An arginine on a strand of an archaeal DNA-directed RNA polymerase subunit H, our target, meets a cluster of acidic side chains from a 93-residue helical minibinder. Every structure and binding effect described here is inferred by computation, not observed in an experiment.

Target sequence: MADYNVLEHDHVPEHHLVEKKDEGRILKQYSVGKDQLPKIRKSDPCIKILEEILGADIEEGRLVRIVRTHSVSGVSVAYRVIVRG

Starting binder: SNIIKPLIEDALLEFYEYRQLKEKAEQAPENSKKYKELKELAEGRYEHFVDSIESVMDIMNVSPATKRRFSILASGSKEYLEEFIRELLRRAQ

A model of the two together, with the target as the first chain:
């Protein structure tokens, strides 16, 4: 039986928890409040994996940095706020 | 440091990733673990895409008509979604 790990696929971007001390700087840099940012559910598979890596539950309201690395030396960064769900 | 353009560009990437995952799910064996995982990821990418565009439209303070147009396109055939997103990007410049 072939095992397929969806999370090793290049269609699944890296998710990084933003440290609490950095959240204010990021929000100020973009002149937005958390309520204006797109959301990601706490139940999202990528968040569950992130919790496993960190060995800890991640509280709602935290920022997640999403990093896409393209095959041609490109990197893009986006942010989402973790919400219930 | 305007967040609107990066958010729109990320939404386009989410939409393309949704289509690629959906296509790959269709190639997986019926009712396989791979099919179910790919379909779940595709649905998640689409949900993230919609949420990103809604955030952009709120930040840009677009008209109610524009928001209604997106809602119709997102719930329907999806054929014109890419065109809609590219128009938003053009407006954001």

Each design changes the parent sequence, meaning the best binder so far, and is compared with it. Changes are discarded unless said to be kept. Target residues are marked as such; all others are the binder's.

## Design 1

Problem: Which direction does affinity move with E47P?

Solution: Sharply downward, by prediction. E47 in helix 2 forms a salt bridge with target R41, while proline makes no lasting contact and probably strains the helix. New contacts with target D3 and Y4 do not compensate.

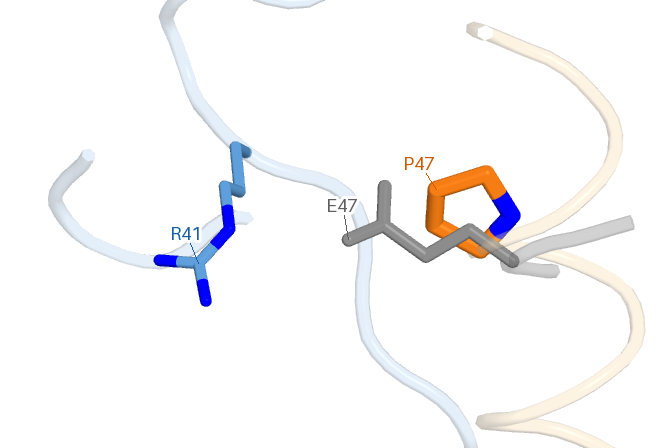
E47P beside target R41, with the old side chain gray, the new one orange and target residues blue. Dashes in these pictures mark polar contacts in a single prediction; the text follows the consensus of the predictions, so the two can differ.

## Design 2

Problem: Can you explain what I3L/E40K does to binding?

Solution: It impairs predicted binding. In helix 1, L3 keeps isoleucine's packing against target Y30 and V32 and adds target Y79. Position 40 in helix 2 has no stable partner before or after, so the contacts leave the loss unexplained.

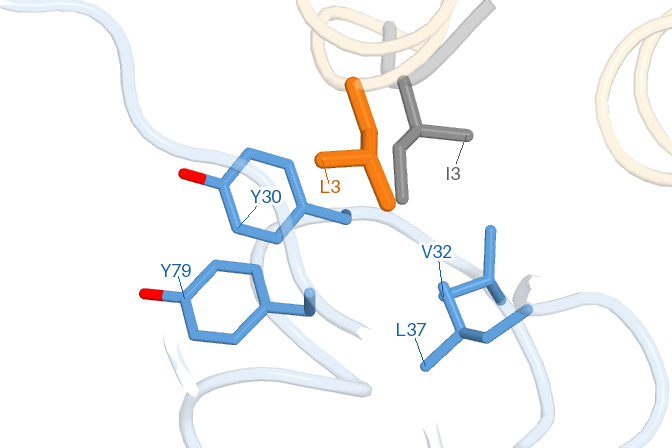
I3L among target Y30, V32, L37 and Y79.

## Design 3

Problem: How does I3L/S55Y affect recognition of the target?

Solution: Modelled recognition suffers greatly. S55 in helix 2 hydrogen-bonds to the backbone of target Q36 and rests against target P38, whereas the variant cannot be placed reliably. Tyrosine may be too bulky here, though I3L could contribute.

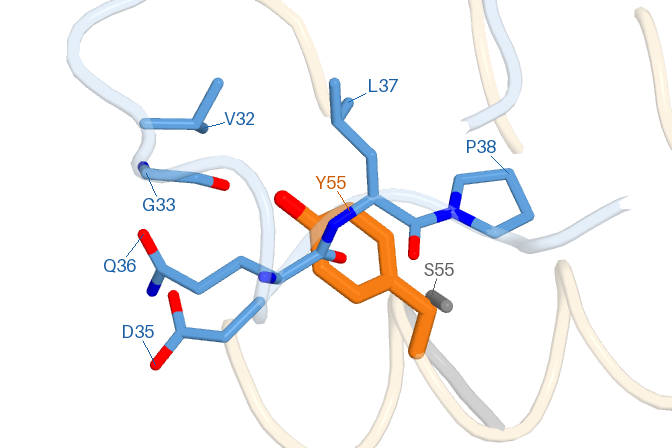
S55Y laid onto the parent's pose, near target Q36, L37 and P38.

## Design 4

Problem: Hypothetically, would D10A make binding worse or better?

Solution: Neither, the prediction says. D10 in helix 1 pairs with target R68 and packs against target A78, while alanine only grazes them. E14 also loses its packing on that arginine. Neighbouring acids may make this salt bridge dispensable.

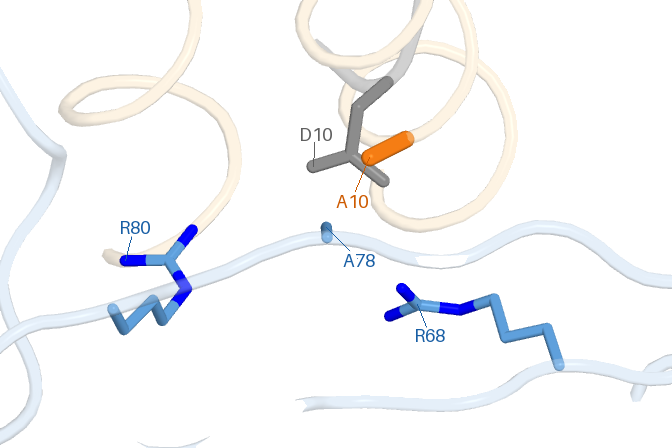
D10A with target R68, A78 and R80.

## Design 5

Problem: How is binding affected by D51S?

Solution: Positively, in the model. In helix 2, serine keeps the hydrogen bond to the backbone of target K39 but gives up packing on target P38 and K39 and a salt bridge with target R80. Stripping water from aspartate may cost more than those contacts repay. D51S is kept in the parent sequence.

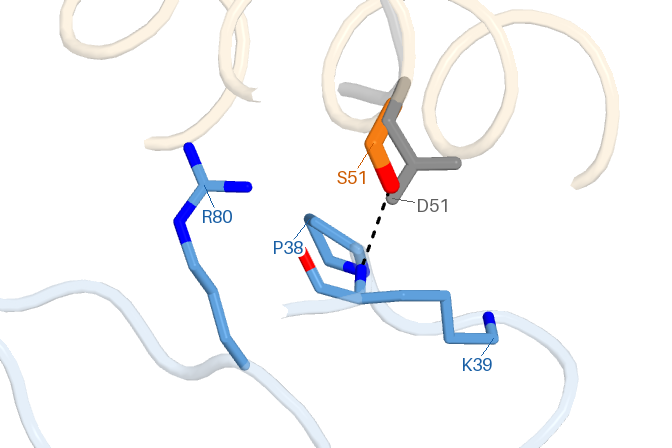
D51S beside target P38, K39 and R80.

## Design 6

Problem: Which way does affinity move with L7K?

Solution: Predicted affinity falls steeply. L7 in helix 1 lies against target P38, and with lysine no dependable binding arrangement emerges. Burying a charge against that nonpolar ring is probably costly.

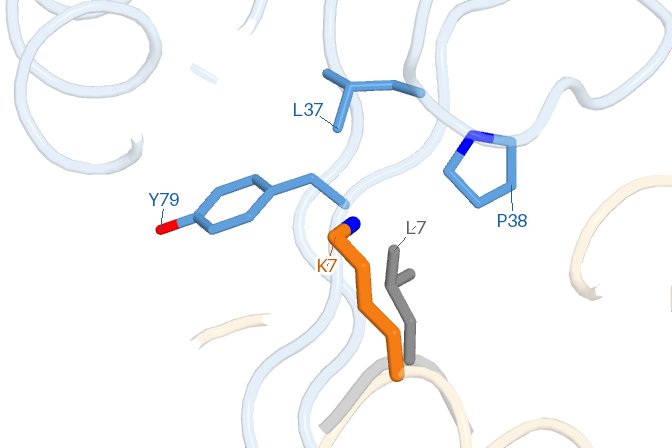
L7K laid onto the parent's pose, near target L37, P38 and Y79.

## Design 7

Problem: What does G44A/H48N do to binding?

Solution: It enhances computed binding. In helix 2, N48 retains histidine's hydrogen bond to target D44 and its backbone bond and packing with target R80, and adds packing on target I40. Unlike glycine, A44 brushes target D44 and P45, and it may steady the helix. Either change could be responsible, and both are kept.

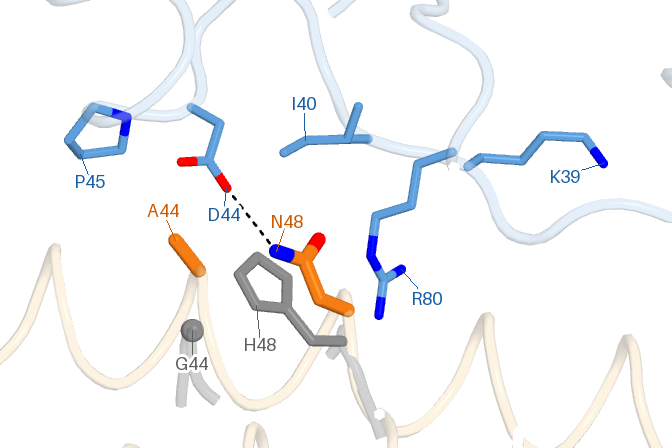
G44A/H48N among target I40, D44, P45 and R80.

## Design 8

Problem: What effect does L7H have on recognition?

Solution: Predicted recognition looks essentially the same. Histidine preserves the contact with target P38, reaches target A78 and hydrogen-bonds to the backbone of target Y79. The binder shifts, however, and E14 and E17 lose salt bridges, perhaps cancelling the gain.

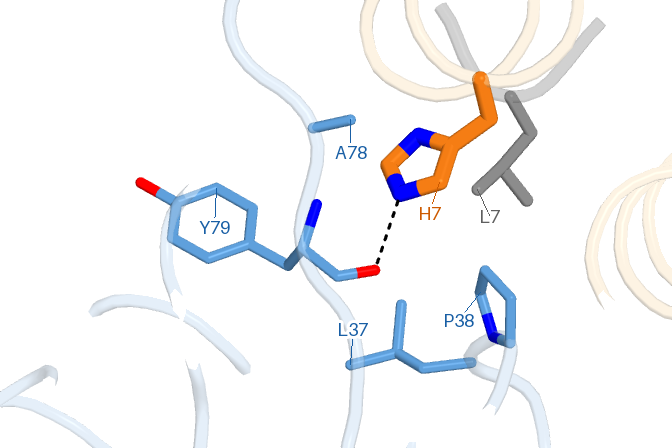
L7H with target P38, A78 and Y79.

## Design 9

Problem: Would R45K make binding worse or better?

Solution: Neither, as modelled. R45 in helix 2 forms a salt bridge with target D44. Lysine instead hydrogen-bonds to the backbone of target H11 and sits near the like charge of target R68, while E14 loses its bridge to target R80. The exchange appears roughly even.

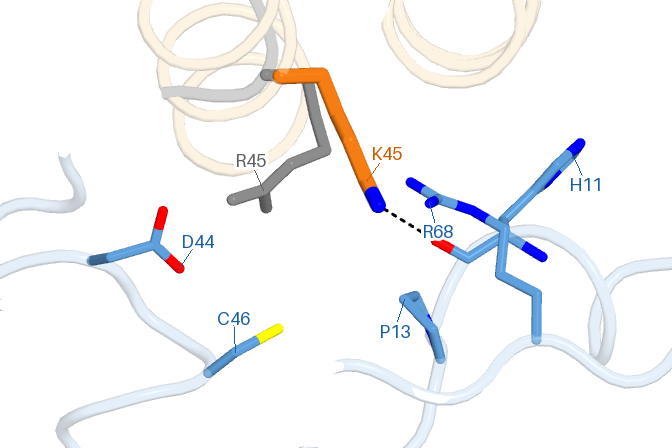
R45K near target H11, D44 and R68.

## Design 10

Problem: How is binding affected by E9A/S52N?

Solution: Negatively, by prediction. Position 9 in helix 1 has no lasting contact either way. In helix 2, N52 keeps serine's hydrogen bond to target R80 and adds packing on target P38, but E17 loses its bridge to target R68. The larger side chain may disturb the fit, though neither change is tested alone.

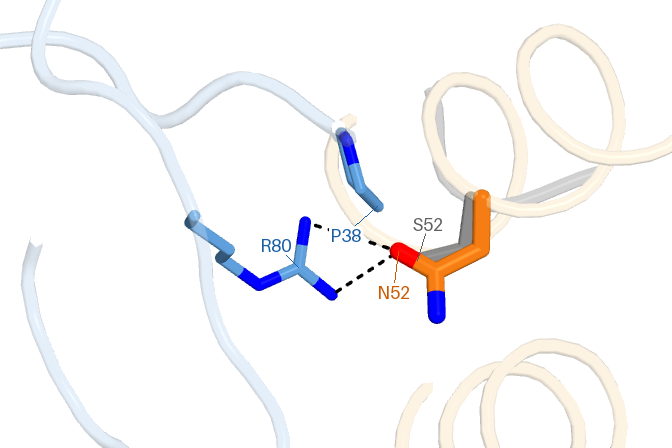
S52N with target P38 and R80.

## Design 11

Problem: Where does affinity go with E17V?

Solution: Computed affinity stays about level. E17 in helix 1 touches target H11 and pairs with target R68; valine does neither. The binder shifts and E9 engages that arginine as D10 lets go, suggesting that these acids can substitute for one another.

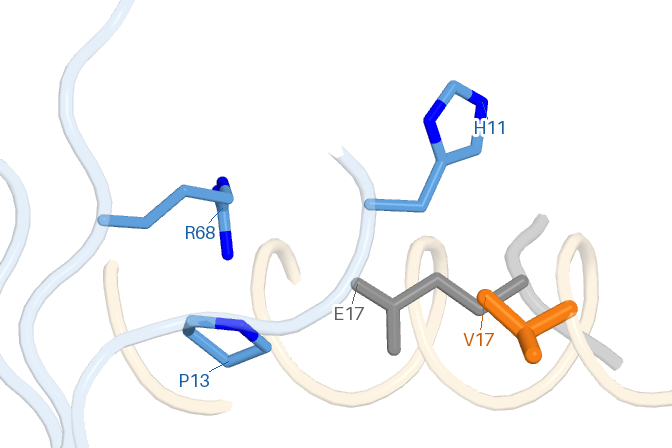
E17V near target H11, P13 and R68.

## Design 12

Problem: Can you explain what E14W/L89W does to binding?

Solution: It leaves predicted binding about unchanged. Position 14 in helix 1 trades salt bridges with target R68 and R80 for packing on target P13, I66 and R68, so nonpolar contact may replace charge pairing. Position 89 in helix 4 stays out of the interface.

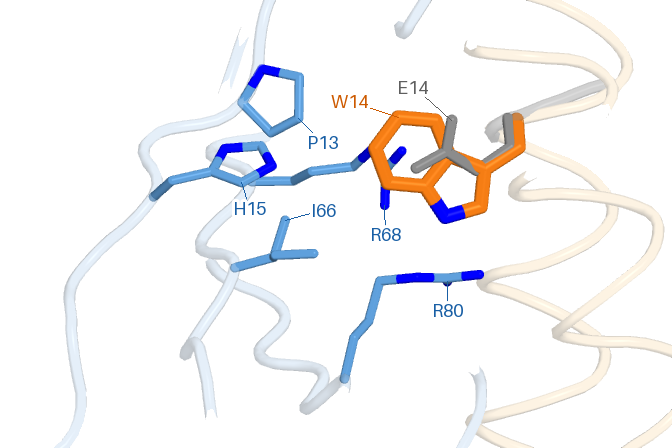
E14W among target P13, I66, R68 and R80.

## Design 13

Problem: How well is the target recognised after E14D/R45Y?

Solution: Recognition suffers in the model. D14 keeps glutamate's salt bridges, but Y45 loses the bridge to target D44 and only skims target H11, V12 and P13. E17's bridge to target R68 also breaks. Lost charge pairing may be to blame, but the two changes cannot be separated.

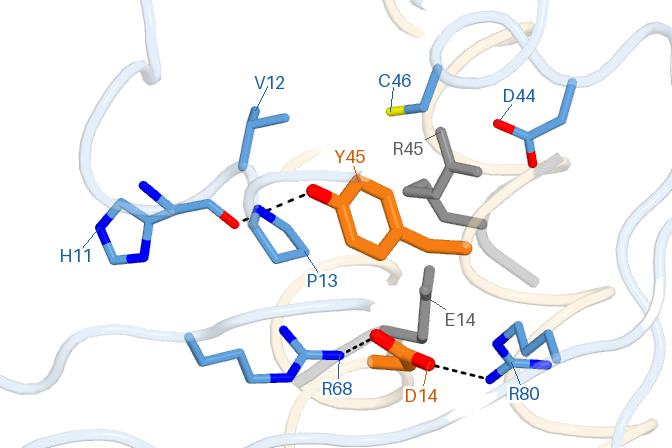
E14D/R45Y with target H11, P13, D44, R68 and R80.

## Design 14

Problem: Hypothetically, would Y16L/S51A weaken or strengthen binding?

Solution: Neither is predicted. Position 16 in helix 1 has no stable partner before or after. A51 loses the hydrogen bond to the backbone of target K39 and makes only glancing contact. This suggests that serine's advantage over aspartate lies in being small and uncharged.

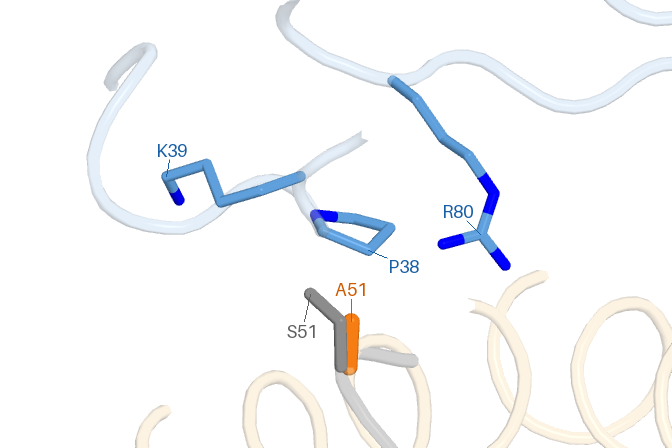
S51A beside target P38, K39 and R80.

## Design 15

Problem: How does binding respond to L13V/S55Y?

Solution: Very negatively, by computation. In helix 1, V13 holds target R68 but loses target H70. Y55 still bonds to target Q36 and now packs there, but loses serine's contacts with target L37 and P38, while D10's salt bridges break. A second large drop with S55Y points toward crowding, without isolating it.

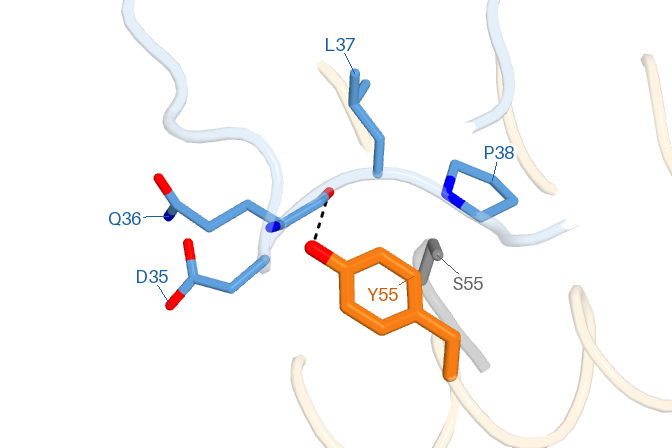
S55Y near target D35, Q36, L37 and P38.

## Design 16

Problem: Which direction does affinity move with L13W?

Solution: Predicted affinity stays put. Leucine lies against target R68 and H70, while tryptophan covers target H11, V12, P13 and R68 as the binder shifts. This spot seems to accept bulk without rewarding it.

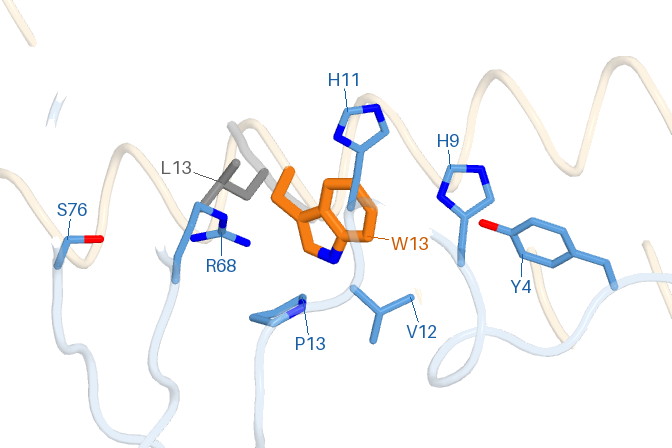
L13W among target H11, V12, P13 and R68.

## Design 17

Problem: What does L7F/Y46L do to binding?

Solution: It enhances modelled binding. F7 keeps leucine's contact with target P38 and extends to target L37, a nonpolar patch that plausibly suits its ring. Position 46 in helix 2 makes no lasting contact either way but could act through the fold, so credit remains unassigned. Both changes are kept.

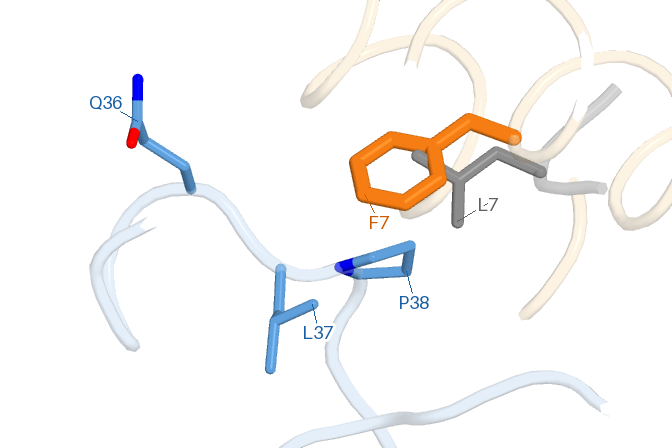
L7F with target Q36, L37 and P38.

## Design 18

Problem: What is the effect of E40A/R45P on recognition?

Solution: Predicted recognition suffers badly. A40 loses the packing that E40 now makes on target P45. Proline removes R45's charge, which in this parent lies near target R68, but probably distorts helix 2. The binder shifts, and E14 loses hold of target R80.

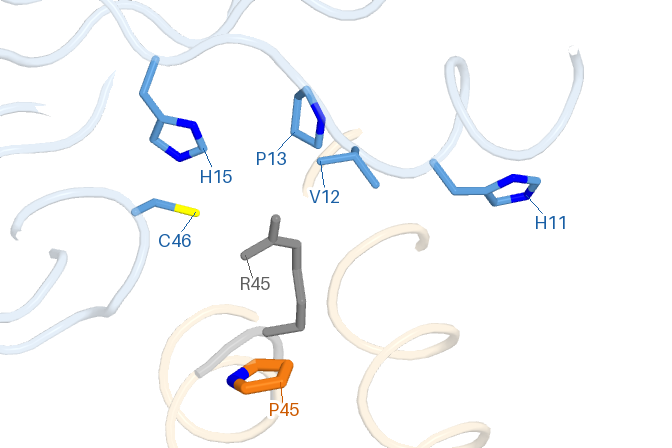
R45P near target H11, V12, P13 and H15.

## Design 19

Problem: Would E17M/S55Q make binding worse or better?

Solution: Worse, by prediction. M17 exchanges contacts with target H11 and R68 for packing on target P13. Q55 adds hydrogen bonds to target D35 and K39 but leaves target P38. The binder shifts, breaking bonds made by E14, N48 and S51, which may outweigh the new ones.

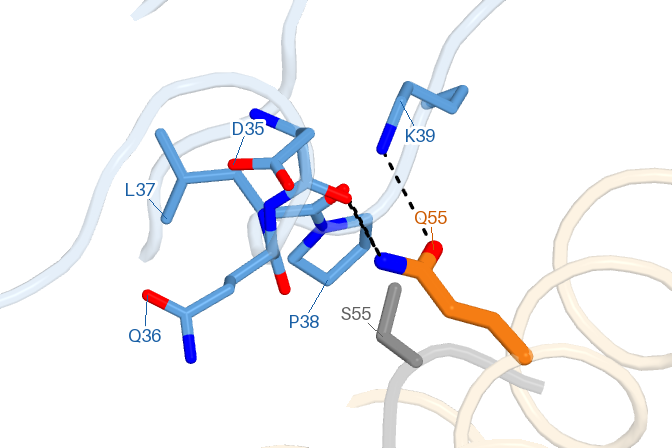
S55Q beside target D35, Q36, L37, P38 and K39.

## What the target wants

The best design carries L7F/G44A/Y46L/H48N/D51S. It is predicted to bind far better than the starting binder, and its interface is modelled with confidence.

Final binder: SNIIKPFIEDALLEFYEYRQLKEKAEQAPENSKKYKELKELAEARLENFVSSIESVMDIMNVSPATKRRFSILASGSKEYLEEFIRELLRRAQ

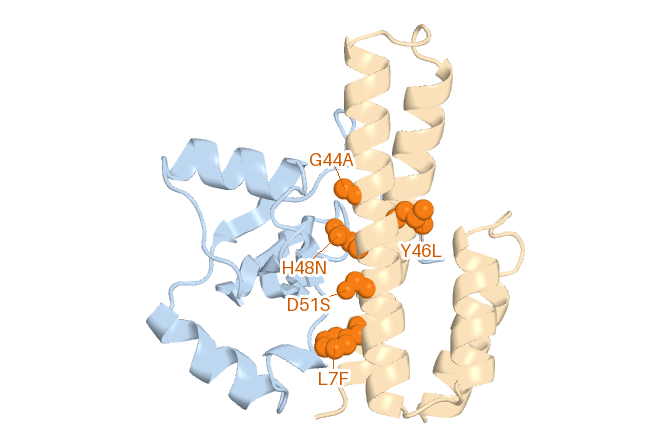
The final complex, with the target pale blue, the binder pale orange and side chains that differ from the start as orange spheres.

The predictions favor nonpolar side chains early in helix 1: I3 against target Y30 and V32, and F7, gained alongside L46, against target L37 and P38. Further along, D10, E14 and E17 surround target R68, and the first two also reach target R80. Each of these acids appears individually replaceable, and position 13 accepts leucine or tryptophan.

On helix 2, they favor compact residues: a small, uncharged side chain at 51 beside target K39, the A44/N48 pair with the asparagine on target R80, and serines at 52 and 55, bonding to target R80 and the backbone of target Q36 and L37 respectively. They disfavor proline in this helix and lysine at 7. Larger residues at 52 and especially 55 also look best avoided, although that evidence comes only from paired changes.